Engineer: This site on a Bacillota HD domain-containing protein is mostly helical, with exposed hydrophobic side chains beside polar and charged ones. How does a nanobody cover the first kind without leaving the second short of partners?

The target: MGFVRIKQFISAITSKLTSADKEFISKYLNKQEQNLFYQMDLPTQKHCLNTAYTCLELINGNPELDKKILLKSALLHDCGKKAGELKTWHRVVIVLTNKLCPNLNRYFQRKGRYMEKGTLTRAFYVQSIHSKRGANFADQLNINDAVVQLIKHHHSRYCINKMELQILQQADSLN

The starting nanobody: QVQLQESGGGLVQAGGSLRLSCAASGNTYSINKMGWYRQAPGKEREFVAAINRGGITVYADSVKGRFTISRDNAKNTVYLQMNSLKPEDTAVYYCASNPGRYWGQGTQVTVSS

Structure prediction before any mutation:
């Protein structure tokens, strides 16, 4: 019922980024932006990286898309999820709770606002706010506003009508 | 290590249909996204369609409404149903999987007018 997602999470925590992955990251992120990227735990880092690779594929040579803006946004879109706030088993529980009991998911999101870092209930809260928190982190580093807006709205349906946002959301959903 | 094997390519008249298959073998437990890409002579490889293990699909605009990607997780096989084929769909079609960025050898699709 969720075995594939569980295995993917376990595999993600046991594998490291390759040197080619690190070169890709350094090509599109400066040192301060890399600090935001590496603050995420390894599974989130790999998710963002794979989202960026997918964005590159979906560009399909389209000159109207800003490649640097899109790839930077993809790499940083989950930077609102700091390492230590979401354990691998927390992610499994959050996914299952959201699928099976959406009302319970919302309850834990609200209650988790006040809970200690690293607890399961706190993880529900972090998951719920990560887009806005990540955009705030990026804005504090004076990152290009187009990137800040893409991070802020990567789960939004109505906020902005940009080709980059559509590509980012498609890539995110595939990964 | 993942191996990908494409099949189902061939020659078809414009307006016709073909169904491509891509079977994955090896360490298939790690695979999430599988997709189809194509490369026409003298052109860069382009994205066609992708599907993840959960069934989320994305299509290139040029094939939306004509092509359907589907997946059998038990067989680790992805299919591309190509309908209403046009001469511009002529290309070598490649299957790819992520993570790991594994690629198949490709299968030729030729659409004659």
């Amino acid at each position: 019922m969720g075995f594939v997602r569980i295995k993917q999470f376990i595999s993600a925590i046991t594998s490291k980024l390759t040197s080619a992955d690190k070169e890709f990251i350094s090509k599109y992120l400066n040192k301060q932006e890399q600090n935001l990227f590496y603050q995420m735990d390894l599974p989130t880092q790999k998710h963002c990286l794979n989202t960026a690779y997918t964005c590159l594929e979906l560009i399909n040579g389209n000159p109207e898309l800003d490649k640097k803006i899109l790839l930077k946004s993809a790499l940083l879109h989950d930077c609102g999820k700091k390492a230590g706030e979401l354990k691998t088993w927390h992610r499994v529980v959050i996914v299952l709770t959201n699928k099976l009991c959406p009302n319970l998911n919302r309850y834990f999101q609200r209650k988790g606002r006040y809970m200690e870092k690293g607890t399961l209930t706190r993880a529900f809260y972090v998951q719920s706010i990560h887009s806005k928190r990540g955009a705030n982190f990026a804005d504090q580093l004076n990152i290009n506003d187009a990137v800040v807006q893409l991070i802020k709205h990567h789960h939004s349906r109505y906020c902005i009508n940009k080709m980059e946002l559509q590509i980012l959301q498609q890539a995110d959903s595939l990964n | 290590q993942v191996q990908l094997q494409e099949s189902g390519g061939g020659l078809v008249q414009a307006g016709g249909s073909l169904r491509l298959s891509c079977a994955a073998s090896g360490n298939t437990y790690s695979i999430n996204k599988m997709g189809w890409y194509r490369q026409a002579p003298g052109k860069e490889r382009e994205f066609v369609a992708a599907i993840n293990r959960g069934g989320i699909t994305v299509y290139a605009d040029s094939v939306k409404g004509r092509f359907t990607i589907s997946r059998d997780n038990a067989k680790n096989t992805v299919y591309l149903q190509m309908n209403s084929l046009k001469p511009e769909d002529t290309a070598v079609y490649y299957c790819a999987s992520n993570p790991g960025r594994y690629w198949g050898q490709g299968t030729q699709v030729t659409v004659s007018s």

Analyst: The structures and binding changes here are computational predictions, not observations. Numbering is sequential along each chain, not by an antibody scheme. Initially, binder A50, N52, I56 and V58 in CDR2 gather around target S173 and L174, while K33 in CDR1 and framework Y37 meet target E57.

Engineer: Will Y29F/A50E let the binder engage the target more strongly?

Analyst: No, far less strongly, by prediction. Y29 in CDR1 has no stable contact, whereas A50 rests against target L174. A carboxylate beside that leucine is plausibly costly, but the variant has no reliable pose to check.

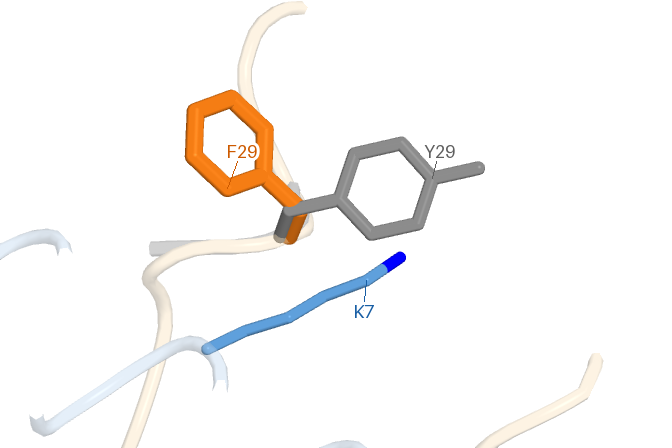
Y29F overlaid on the earlier pose near target K7, with the old side chain gray, the new one orange and the target's residues blue. Only one of the repeated predictions is pictured each time, with dashes for its possible hydrogen bonds; some don't hold up in repeat predictions, and the text doesn't count them.

Engineer: Any binding penalty from N32R/R101L?

Analyst: Yes, a large predicted penalty. N32 in CDR1 only grazes the target, but R101 in CDR3 pairs with target D21 and lies against Y53. Leucine cannot keep that salt bridge, though the new pose is too uncertain to assign blame.

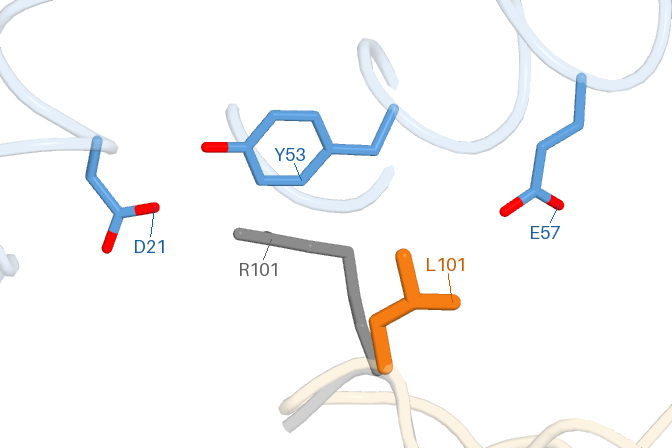
R101L overlaid on the earlier pose, with target D21, Y53 and E57.

Engineer: True or false: with K33L/P99I, the binder no longer binds as well as the baseline.

Analyst: True, it is predicted to bind far less well, with no dependable pose. K33 hydrogen-bonds to target T54, pairs with E57 and leans on L174; leucine could offer only the last. P99 in CDR3 just brushes target N50.

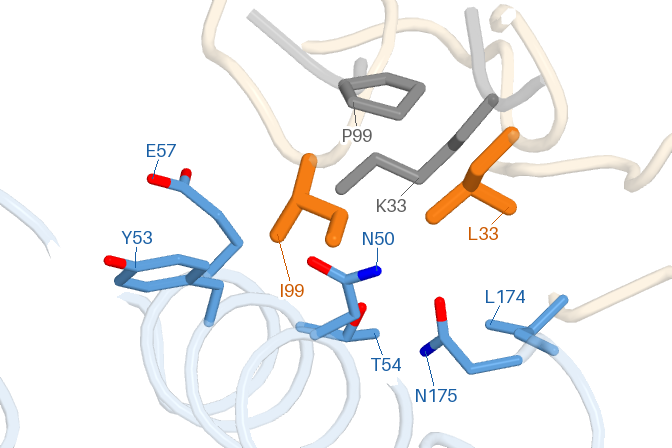
K33L/P99I with target N50, Y53, T54, E57, L174 and N175.

Engineer: Does T28I/K33R strengthen the hold?

Analyst: Yes, in the prediction, and this becomes the baseline. Arginine keeps all three of lysine's contacts, and its broad charged tip may suit them better. CDR1 position 28 makes no lasting contact either way. Binder P99 settles against target N50 and Y53, while framework F47 loses a backbone hydrogen bond to target N60 and R101 leaves Y53.

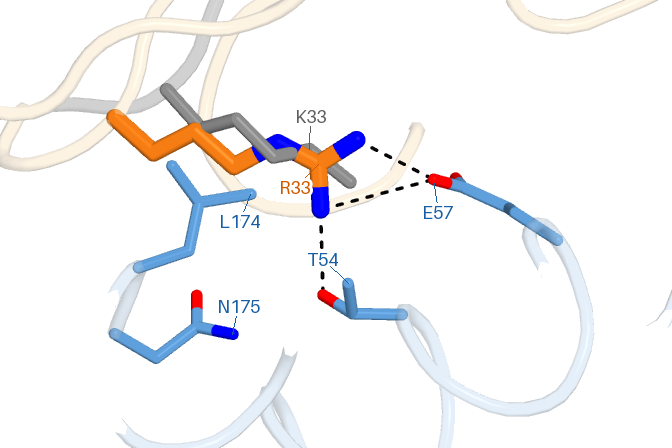
K33R with target T54, E57, L174 and N175.

Engineer: Is there a cost to Y29K/N32S?

Analyst: Yes, a predicted penalty. In this baseline, binder Y29 lies against target R5 and F9. Lysine gives up that packing, which may explain the drop, and S32 loses asparagine's faint touch on target L174 and N175.

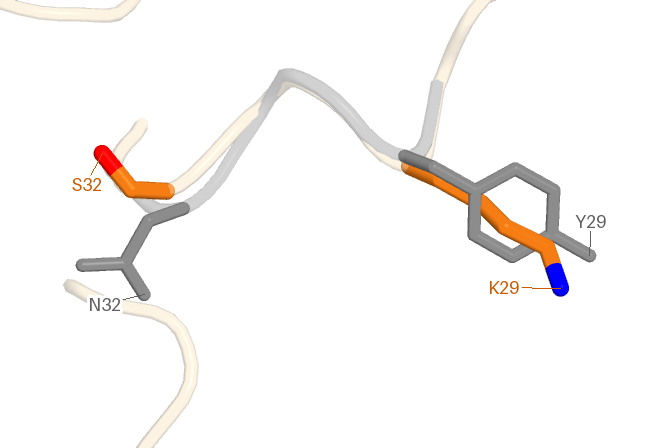
Y29K/N32S, with the old binder overlaid on the new pose and no target residue close enough to draw.

Engineer: True or false: R33L/I51V weakens binding.

Analyst: True, greatly, as modelled. L33 still meets target L174 but cannot bond to T54 or E57, the likely problem. V51 in CDR2 loses only a marginal contact. Binder R101 picks up E57, but A50 and P99 lose their packing.

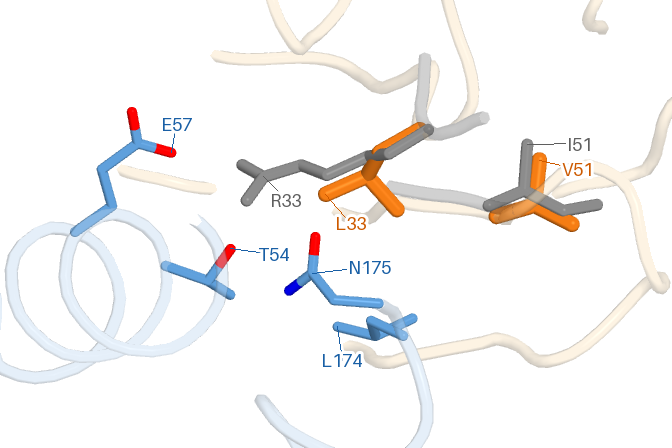
R33L/I51V with target T54, E57, L174 and N175.

Engineer: Will G26A/R33K give a stronger grip?

Analyst: No, a weaker one is expected. Lysine makes the same kinds of contact as arginine, while CDR1 residues 26 and 27 slip off target Q8. Either arginine fits better or the loop needs glycine's flexibility; the pair cannot tell us which.

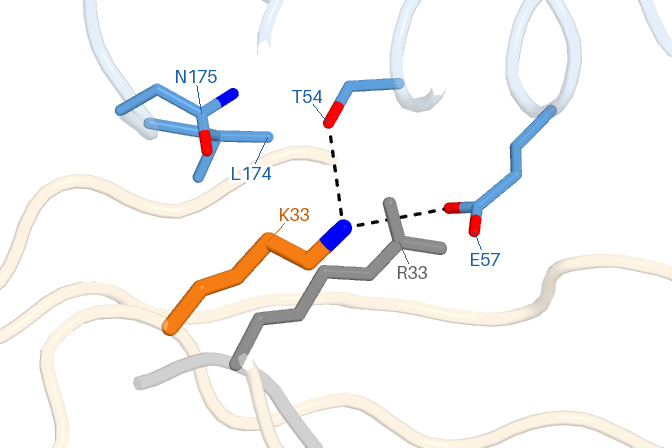
R33K with target T54, E57, L174 and N175.

Engineer: Any penalty from G26F/R101Y?

Analyst: Yes, a heavy predicted one, and no trustworthy pose emerges. A bulky ring replaces the binder glycine that skims target Q8, and neutral tyrosine cannot form R101's salt bridge to target D21. Either could matter.

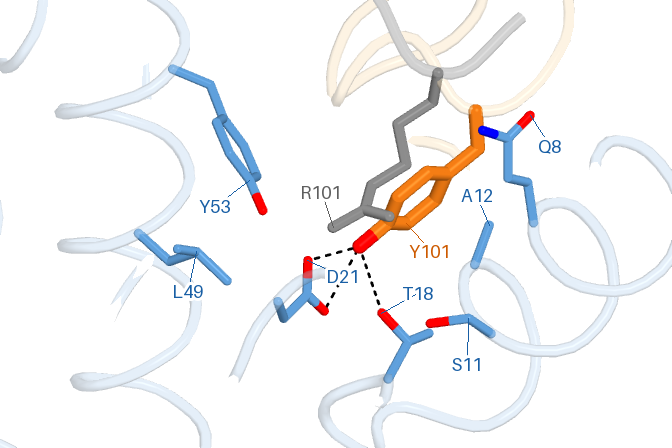
R101Y with target Q8, S11, A12, T18, D21, L49 and Y53.

Engineer: True or false: Y29K/G100S falls short of the baseline.

Analyst: True, predicted binding is weaker. K29 again abandons target R5 and F9, and S100 in CDR3 loses glycine's light touch on target E57. Binder R101 gains a salt bridge there, but N27 and P99 lose their packing.

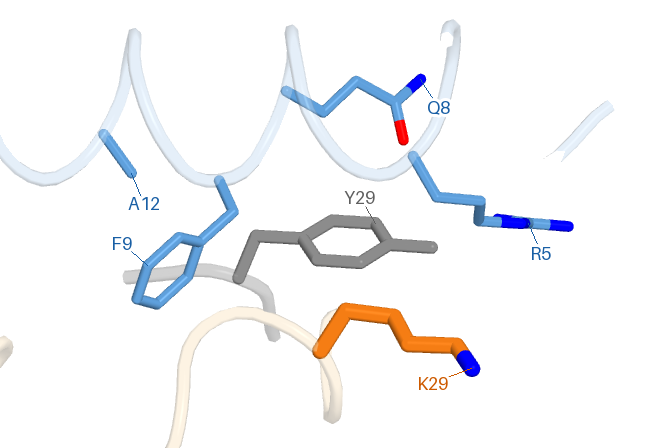
Y29K with target R5, Q8, F9 and A12.

Engineer: Will Y29S/R33Y engage the target more strongly?

Analyst: Yes, more strongly by prediction, so both swaps carry forward. Y33 gives up the salt bridge but hydrogen-bonds to target T54 and E57 and packs against T54 and L174. A ring with a polar tip seems to suit this mixed patch. S29 only grazes target M1 and F9, while binder F47 regains its bond to target N60.

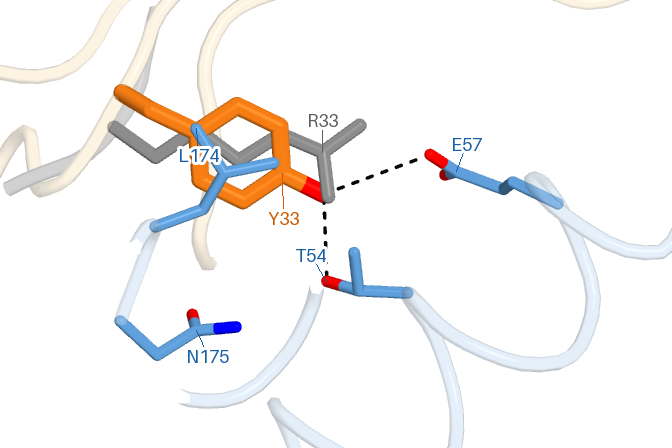
R33Y with target T54, E57, L174 and N175.

Engineer: Does N32R/N98R carry a penalty?

Analyst: None; it is a predicted bonus, and the new baseline. Both asparagines hardly reach the target. The longer R32 hydrogen-bonds to the backbone of target N175, and R98 in CDR3 forms a salt bridge with target E57, which Y33 releases. Either new contact could be responsible. Since R32 appeared in an earlier losing pair, its partner swap or surroundings probably matter.

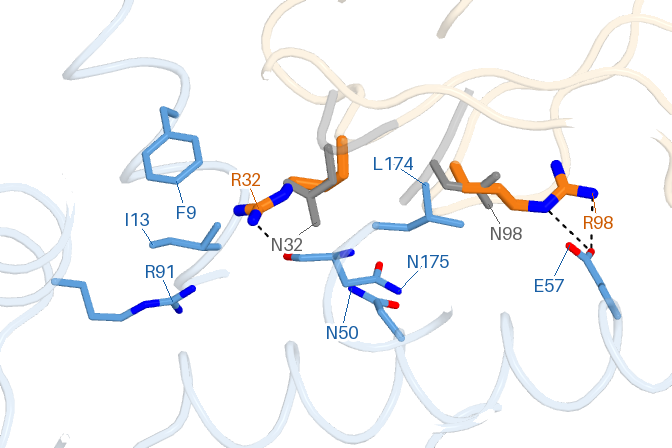
N32R/N98R with target F9, I13, N50, E57, R91, L174 and N175.

Engineer: True or false: S29Y/P99V binds less well than that baseline.

Analyst: True, far less well in the model. Binder S29 now hydrogen-bonds to target Q8; tyrosine trades that for packing on M1, R5 and F9. V99 meets target Y53, but R32 loses its bond to target N175. The added packing apparently does not compensate, and removing proline may loosen CDR3.

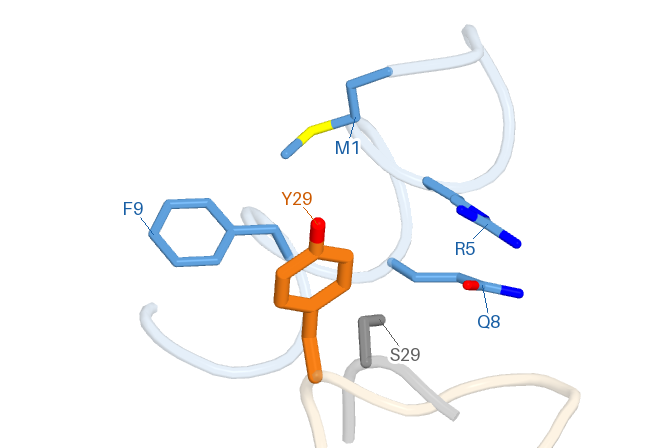
S29Y with target M1, R5, Q8 and F9.

Engineer: Can S30R/N52Q tighten the interaction?

Analyst: No, it is predicted to be much weaker, without a credible pose. Binder N52 bonds to the backbone of target S173 and rests on L174, so glutamine's extra carbon may misplace the amide. Arginine could also crowd the spot where S30 in CDR1 brushes target A12.

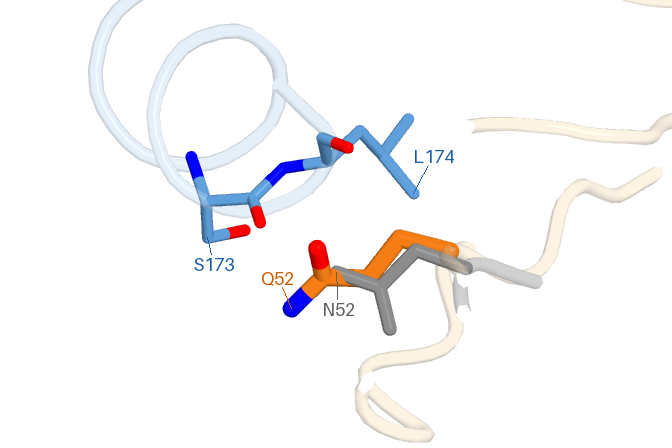
N52Q overlaid on the earlier pose, with target S173 and L174.

Engineer: Any binding cost from S30D/R98S?

Analyst: Yes, a large computed penalty. S98 is short and uncharged, so the salt bridge to target E57 goes, a likely cause. D30 finds no partner, binder N52 comes off target L174, and R32 shifts its bond away from the backbone of target N175.

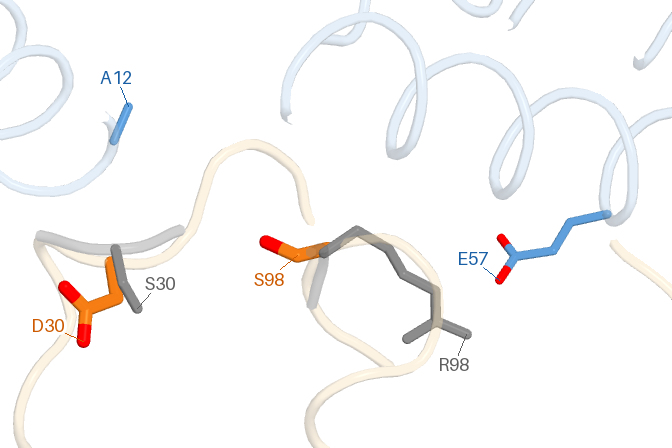
R98S/S30D with target A12 and E57.

Engineer: True or false: S29H/P99Q leaves the binder weaker.

Analyst: True, much weaker by prediction. H29 bonds to target R5 instead of Q8, Q99 bonds to target N50, and Y33 regains E57. However, binder R32 loses its bond to target N175 and Y37 stops packing on E57. New hydrogen bonds need not pay for disturbed ones.

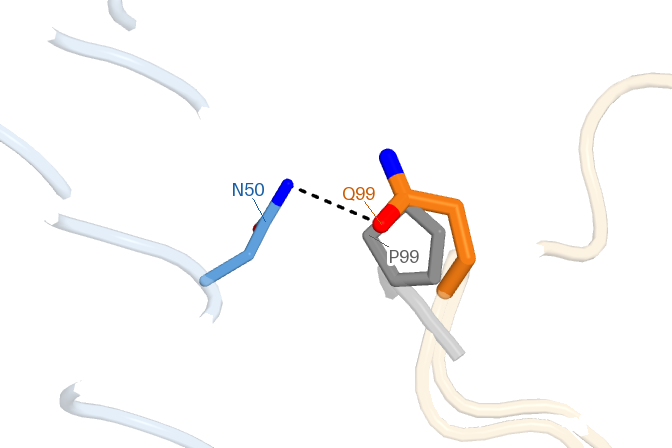
P99Q with target N50.

Engineer: Will Y33N/R98I bind more strongly?

Analyst: No, far less strongly, the model suggests, and the pose is unresolved. Asparagine is polar but probably too short to span target T54 and L174 as tyrosine does, and isoleucine offers target E57 no charge.

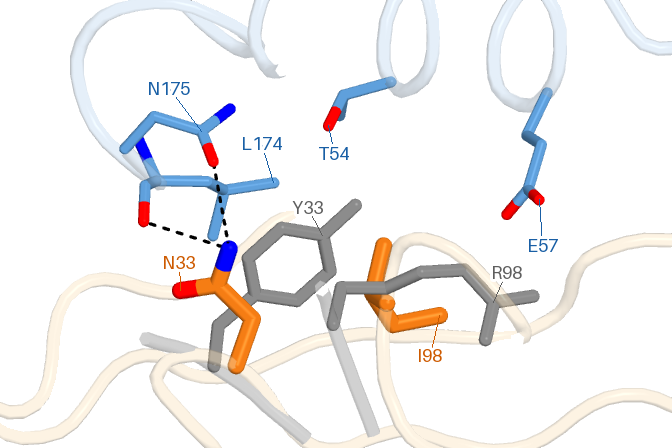
Y33N/R98I with target T54, E57, L174 and N175.

Engineer: Is there a penalty for S29R/I51L?

Analyst: None predicted, and no bonus either, so the baseline stays. R29 drops the bond to target Q8 and sits near the like charge of R5, while L51 loses a slight touch on target L174. The contacts do not explain why this is tolerated.

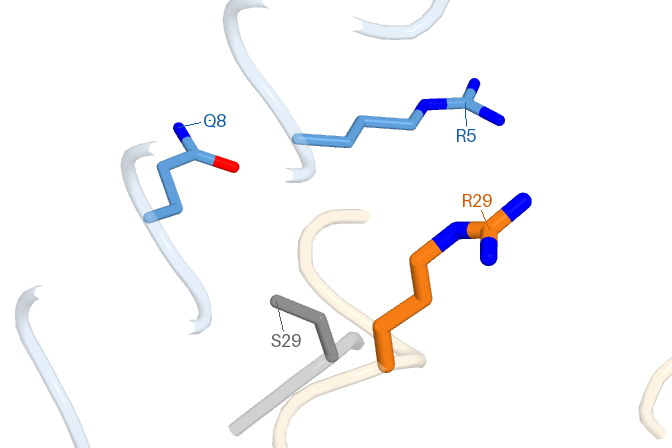
S29R with target R5 and Q8.

Engineer: Which design comes out best overall?

Analyst: The one carrying T28I/Y29S/N32R/K33Y/N98R. It is predicted to bind far better than the start, with moderate confidence in its interface.

Its sequence: QVQLQESGGGLVQAGGSLRLSCAASGNISSIRYMGWYRQAPGKEREFVAAINRGGITVYADSVKGRFTISRDNAKNTVYLQMNSLKPEDTAVYYCASRPGRYWGQGTQVTVSS

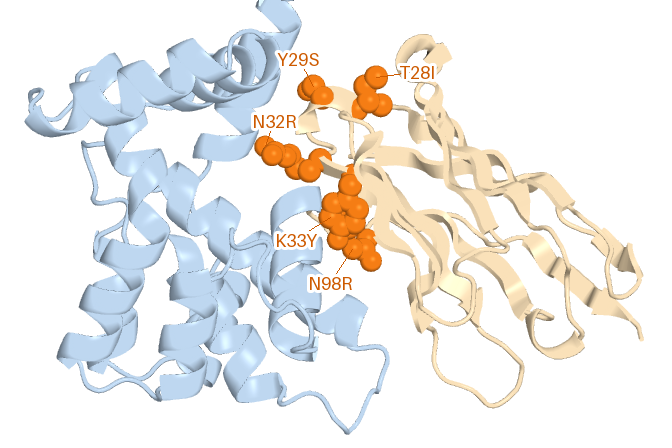
The whole final complex, target pale blue and binder pale orange, with side chains that differ from the start as orange spheres.

Engineer: So what does this target want from a binder?

Analyst: Every swap came paired, so these preferences are inferences. The predictions favor a long or aromatic side chain with a polar tip at binder position 33, spanning target T54 and L174. They favor a positive partner for target E57, here R98 supported by Y37, and a far-reaching hydrogen-bond donor at 32 for the backbone of target N175.

Around target S173 and L174, they favor keeping the binder's small A50, the amide of N52, and hydrophobic I56 and V58, with F47 against target L58. Serine at 29 bonds to target Q8, though that bond appears dispensable.

They disfavor leucine or asparagine at binder position 33, an acid at 50, and loss of the charge at 98. Every variant replacing P99 or R101 also fares much worse, although neither is a main contact in the final model.